# Antibody edits against an L7Ae-like K-turn-binding protein

The site on this target, ribosomal protein L7Ae-like RNA K-turn-binding protein from Bacillota, set hydrophobic helix surfaces beside charged and polar side chains. An antibody Fv had to cover the former while supplying hydrogen-bond partners for the latter. All structures and binding effects described here were computed, and none were measured.

Target sequence: MNNKIYSMIGIANKGGKVAIGYDVTCLNIEKNKSVLVLIAADASEKTKKNILYVCDKFNCKHIEYGEKELLGKFLGRKMVSVLSVNDENIASYLLNNL

Starting Fv: VH: QVQLQESGPGLVEPSGTLSLTCAVSGGSNTDSTRWTWVRQTPGTGLEWIGEIFPNGSTNYNPSLKSRVTISVDKSKNQFSLKLSSVIAADTAAYYCARLDFAEDFGYYWGQGTLVTVSS VL: DIQMTQSPSSLSASVGDRVSITCRASQNIGDLLNWYQQKPGKAPKLLINAGDTLQSGVPSRVSGSGSGTDFTLTISSLQSEDFATYYCQQLFSLPYTFGQGTKVEIK

Predicted complex (target, then binder):
């Protein structure tokens, strides 16, 4: 388990650099606020299909990483399947630590 | 290996505009490359001024945002700093730098140029 | 703005000494912190990125540690070429602020 990724996501969320959830992530993609979309590796196939369609349509970077429950734990939620990273340094950090 | 060289007037009158150019040679650029200006005043240390991405997007230090413009000329492989309405406190060594956090993990700095704001 | 506070402002040490410089962020910045060395008349030189990652060509006696809010740069056996001013910089939130610097002087 790479705690650097989960820890940074938690810190970035507290710093206001992350938006959590499917609907707000789609809005941020459409408004060109999203720098990187993170999709839990164990998200449902429906969720993955739908979010990837939006990412491809708006040419938004995306990765699959982590588990819904662990992402939830670091974000103060029960589970998180999708989130938007809205900061270039945070996105680069996450990509460099995969 | 990237190389950066600042140029521009070393003396600027108060209320005038400080104008510097950074010539970039070598290295490769990605969509995440940031071309950056930083300054250093005698005795106070380093201050981040702002950055510009290859697509023209900018981020500026809020303390300078109303007076600063950073631009890029891709045809000349150069980027520039303009700081308007200068005062004595803007006297500093000005550095240009390149950051590609996804590739280089740190700034490659130019040599710096001294700019004095004096009547 | 995230304030970066370095300690000490200056120190005097002899060749062979172990020296430590601290940098404290006013909020959690993860490990998004760089350390720079600056010699008189020269541009800053990157020593360490991401809190602990040593740059190529930097001697192994230089190391970085910490995360969150408290960071330390350590020189395990000071050499004459380490006489310089050291700065930290956070890269977590705009504007990317620097510490005030720590001047290391040879006794």

HC and LC denote the heavy and light chains, each numbered sequentially. At the start, the LC covered target M8, I11, A12, I90 and Y93, while the HC lay against target E88, S92 and N96. Both chains hydrogen-bonded to target N89. Each candidate was made from, and compared with, the best design so far, called the working design.

## The heavy chain along target N89 to N96

HC R34L sent computed binding sharply down. The arginine, in CDR-H1, had hydrogen-bonded to target N89, which a leucine side chain cannot do. No reliable pose emerged, so the loss of that bond was a likely but unconfirmed cause.

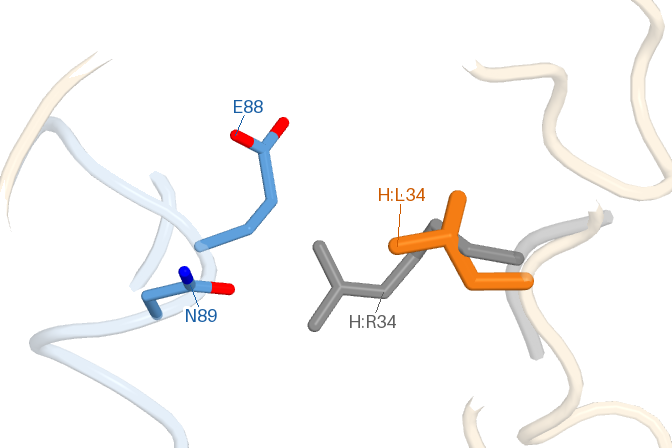
HC R34L is overlaid on the earlier pose near target E88 and N89, with the old side chain gray, the new one orange and target residues blue. The close-ups each come from a single predicted structure, whose polar contacts are dashed; a bond that most other predictions lack is treated as absent in the text.

HC D104N+Y107M was predicted to be severely damaging. Neither CDR-H3 residue had touched the target consistently, and the candidate could not be placed with confidence, so contacts offered no explanation.

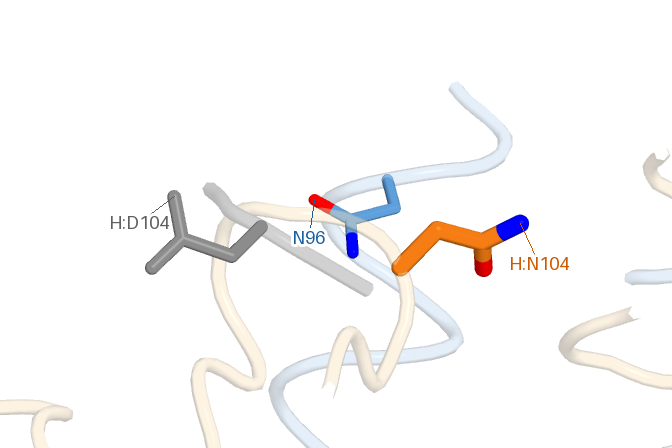
HC D104N is overlaid on the earlier pose near target N96.

With HC D104N+F105L + LC L94T, predicted affinity increased. HC F105 had rested on target N96, whereas the smaller leucine settled against target N89 and S92. HC N104 grazed target N96, and LC 94 still had no steady contact. A closer CDR-H3 fit was plausible, though no single edit could be credited. All three entered the working design.

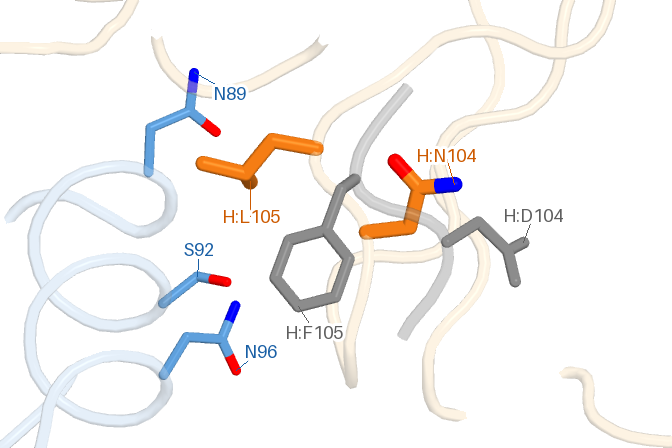
HC F105L and D104N are shown with target N89, S92 and N96.

HC A102T was predicted to be tolerated, with no real gain. Threonine only brushed target N96, as alanine had, and its hydroxyl found no partner on the target. Alanine was retained.

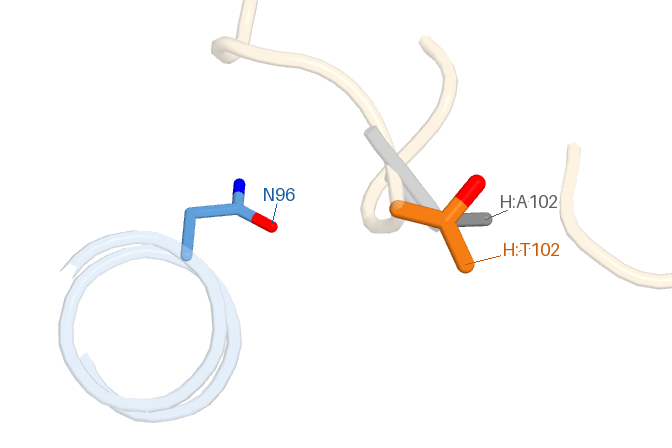
HC A102T is shown with target N96.

Predicted affinity decreased steeply with HC R34Q. No dependable pose replaced the one in which arginine bonded to target N89. Glutamine can donate hydrogen bonds, so its failure suggested that reach or positive charge also mattered.

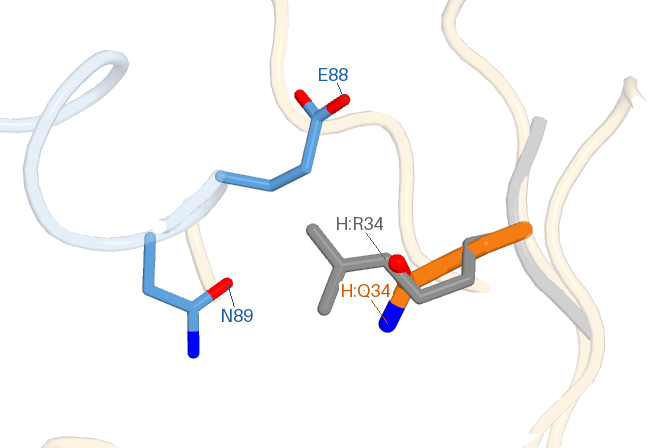
HC R34Q is overlaid on the earlier pose near target E88 and N89.

## CDR-L1 and the heavy-chain edge

LC G30V was predicted to be highly damaging. Valine packed against target M8 and I11, which glycine had only skimmed, but LC F92 lost its contact with target A12. The added bulk may have displaced the neighboring loop, or CDR-L1 may have needed glycine's backbone freedom.

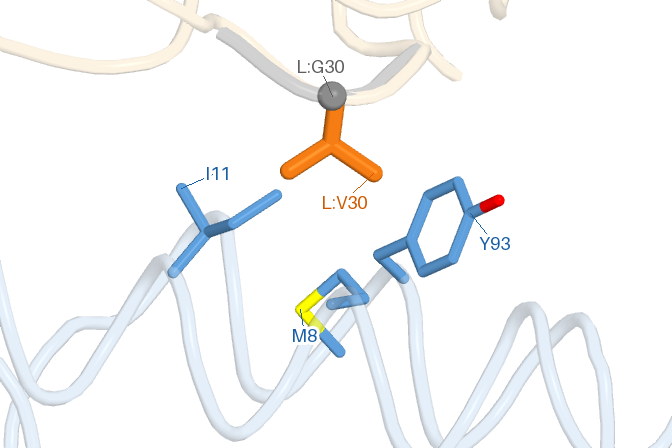
LC G30V is shown with target M8, I11 and Y93.

For LC I29K+G30F, computed binding went far down. Both original residues had lain at the fringe of target M8, and the candidate yielded no trustworthy pose. The result fitted a lack of room at LC 30, although replacing a hydrophobic isoleucine with lysine could also have disturbed the loop.

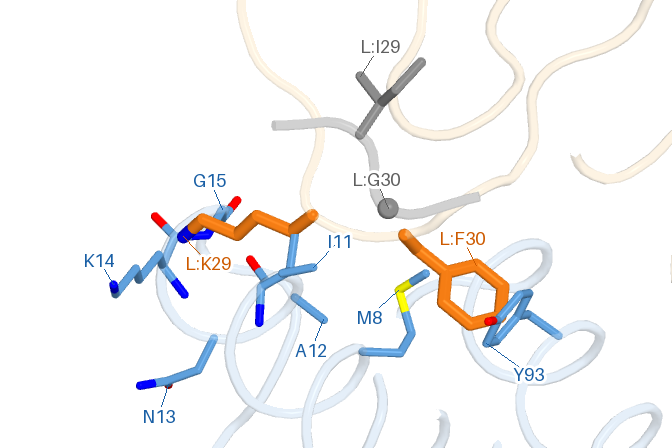
LC I29K and G30F are overlaid on the earlier pose near target M8, I11, A12 and Y93.

HC L105Q + LC I29V decreased predicted affinity. The polar glutamine gave up leucine's packing on target N89 and S92 and only grazed target N96. LC 29 kept its marginal contact with target M8, while LC F92 lost a backbone hydrogen bond to target K17. Either chain could have been responsible.

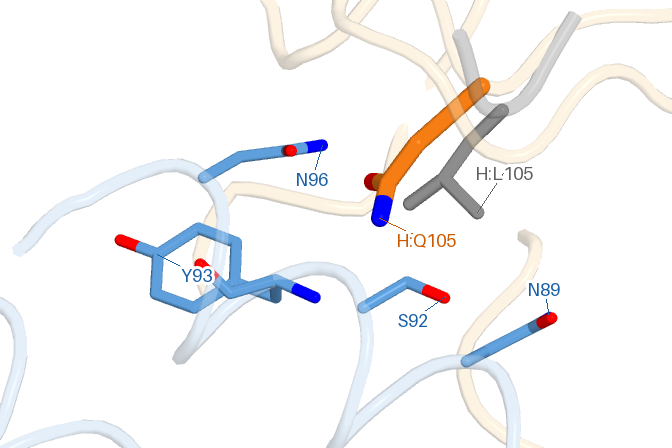
HC L105Q is shown with target N89, S92, Y93 and N96.

HC R34S brought a large decrease in predicted affinity. Serine was probably too short to reproduce arginine's bond to target N89, though the pose was too uncertain to tell. Like leucine and glutamine, it also removed a positive charge near target E88.

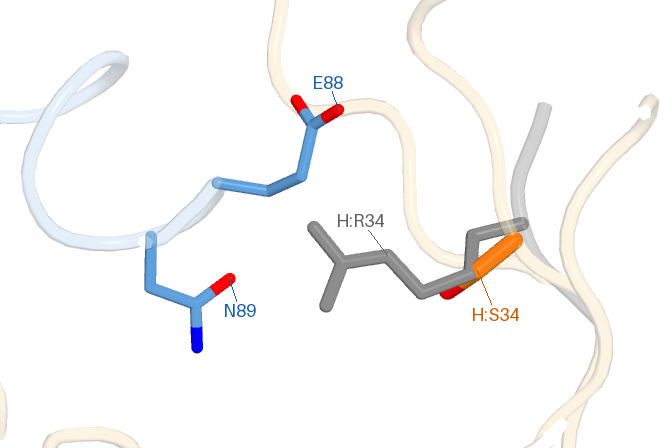
HC R34S is overlaid on the earlier pose near target E88 and N89.

## Target S92 and the hydrophobic patch

Computed binding went up with HC F101Y. In the working design, phenylalanine had held target S92 through a backbone hydrogen bond. Tyrosine kept that bond and also packed against the serine. Its hydroxyl made no evident bond to the target, so improved packing was the likelier reason. The edit was carried forward.

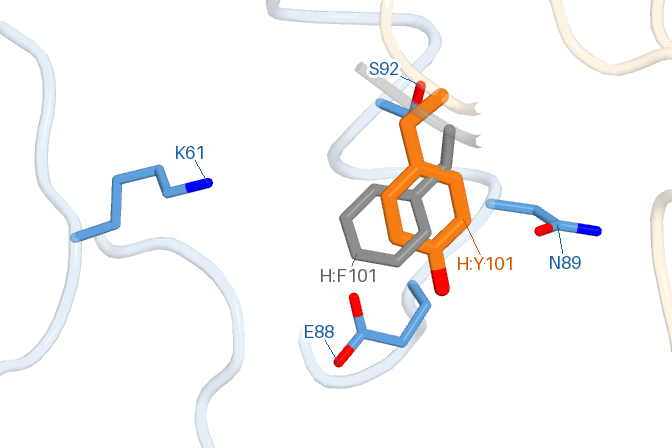
HC F101Y is shown with target K61, E88, N89 and S92.

HC Y101L + LC D31E left predicted affinity about the same. Leucine preserved both interactions with target S92 and added packing on target E88. The longer glutamate kept aspartate's contacts with target Y93 and formed a salt bridge to target K4, as aspartate had in the starting design. HC N104 gained packing on target N96, but HC L105 slipped off target S92. Gains and losses may have canceled, and neither edit was kept.

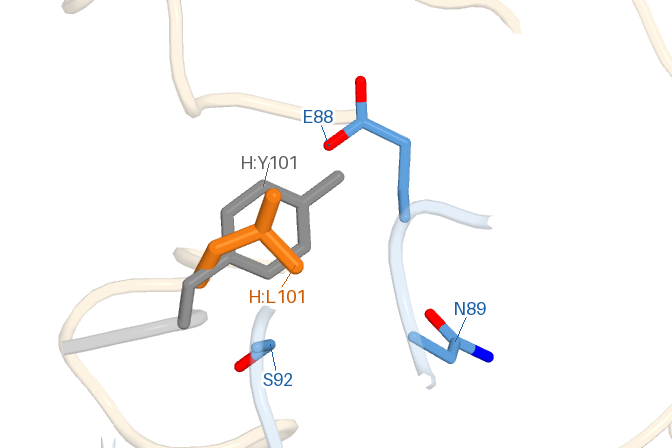
HC Y101L is shown with target E88, N89 and S92.

LC L32F was predicted to be strongly damaging. The ring retained leucine's contacts with target M8 and Y93 and reached target N89 and I90 as well. However, LC D31 lost both its hydrogen bond and its packing with target Y93. The larger side chain apparently gained surface at its neighbor's expense.

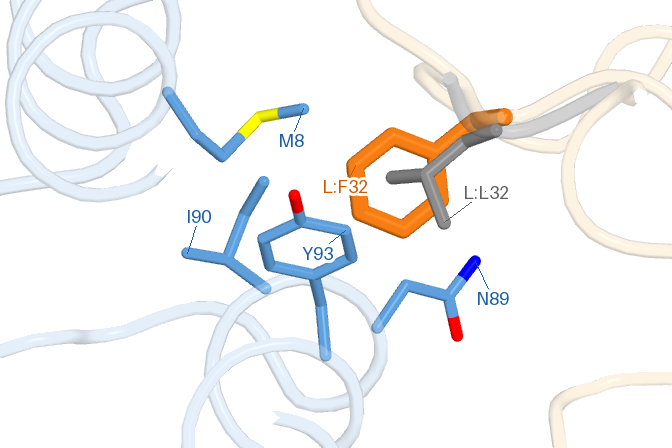
LC L32F is shown with target M8, N89, I90 and Y93.

Predicted affinity decreased with HC Y101E+N104Y + LC F92L. Glutamate at HC 101 lost steady contact with the target, perhaps repelled by target E88, and HC L105 left target S92. Leucine at LC 92 still packed on target I11 and I90 and kept the backbone bond to target K17, but lost the ring's packing on target A12, G15 and K17. HC Y104 gained packing on target S92, Y93 and N96 and a hydrogen bond to target N97, which seemingly did not compensate.

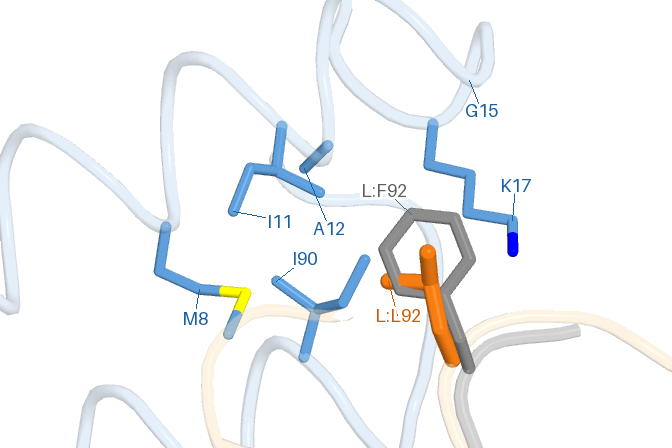
LC F92L is shown with target M8, I11, A12, G15, K17 and I90.

LC L32F+F92L drove computed binding far down. These residues had covered adjoining parts of the hydrophobic patch, and swapping them produced no credible pose. LC L32F alone had been very damaging in the predictions, and a smaller residue at LC 92 did not rescue it.

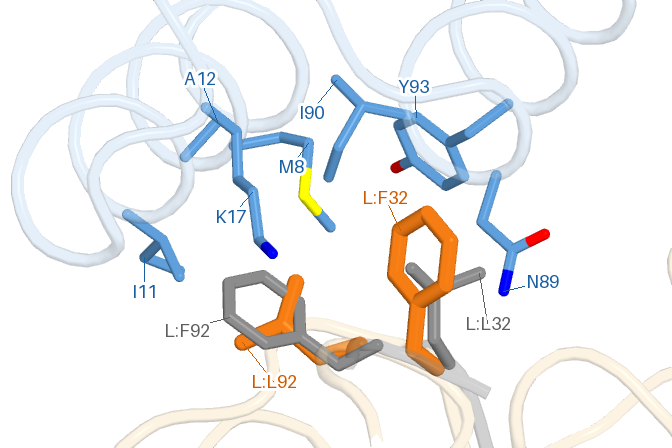
LC L32F and F92L are overlaid near target M8, I11, A12, K17, N89, I90 and Y93.

## Around target E88 and K4

HC R34K+Y101L was predicted to be advantageous. Lysine preserved arginine's hydrogen bond to target N89, supporting the idea that this position needed a long, positively charged donor. Leucine kept tyrosine's interactions with target S92 and again added packing on target E88. Neither edit was tried alone, so the gain belonged to the pair, and both joined the working design.

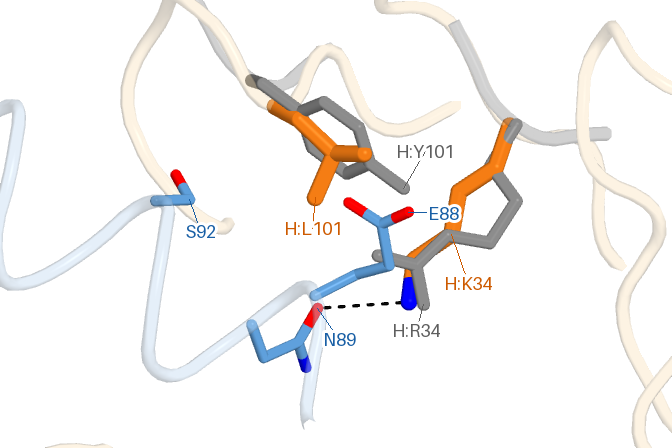
HC R34K and Y101L are shown with target E88, N89 and S92.

With HC T30S+S32R + LC D31E, computed binding went down. HC 30 remained without steady contact, while HC R32 made a new salt bridge to target E88. LC E31 packed on and formed a salt bridge with target K4, still holding target Y93, and HC N104 gained packing on target N96. These contacts did not explain the decrease, although exposed salt bridges often repay little of the cost of shedding water. The edits were dropped.

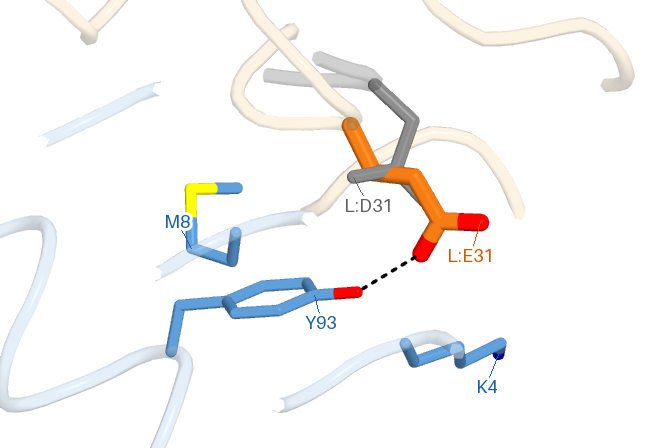
LC D31E is shown with target K4, M8 and Y93.

## The final interface

The best design carried HC R34K+F101L+D104N+F105L + LC L94T. Its predicted affinity was far above that of the start, and its interface was modelled with confidence.

Final Fv: VH: QVQLQESGPGLVEPSGTLSLTCAVSGGSNTDSTKWTWVRQTPGTGLEWIGEIFPNGSTNYNPSLKSRVTISVDKSKNQFSLKLSSVIAADTAAYYCARLDLAENLGYYWGQGTLVTVSS VL: DIQMTQSPSSLSASVGDRVSITCRASQNIGDLLNWYQQKPGKAPKLLINAGDTLQSGVPSRVSGSGSGTDFTLTISSLQSEDFATYYCQQLFSTPYTFGQGTKVEIK

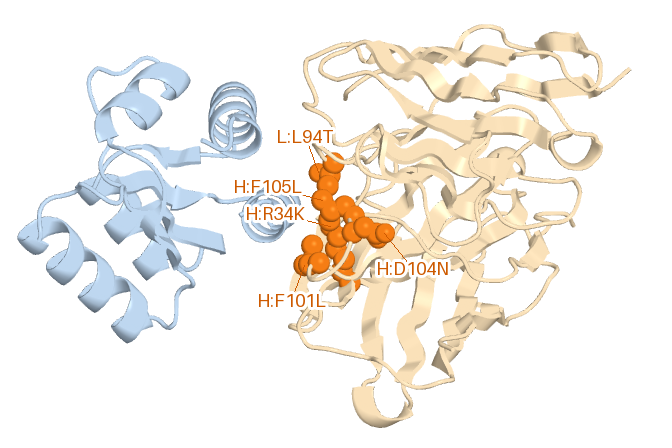
The final complex is shown with the target pale blue, the binder pale orange and side chains that differ from the start as orange spheres.

## What the target asked of a binder

The predictions favored a long, positively charged donor at HC 34 for target N89, which also bonded to LC Y96 and the backbone of LC L91. Along the same helix, they favored hydrophobic packing: leucine or tyrosine at HC 101 against target S92, and leucine at HC 105 against target N89. HC F53, never varied, covered target E88.

On the hydrophobic patch, the preferred arrangement was glycine at LC 30, leucine at LC 32 against target M8 and Y93, and phenylalanine at LC 92 across target I11, A12, G15, K17 and I90. An acidic side chain at LC 31 held target Y93.

The predictions argued against neutral residues at HC 34 and added bulk at LC 30 or 32. Evidence against glutamate at HC 101, glutamine at HC 105 and leucine at LC 92 was weaker, since each came only with other edits. Candidates that added salt bridges at the rim brought no net predicted benefit, and extra packing was disfavored where it cost a neighbor its contacts.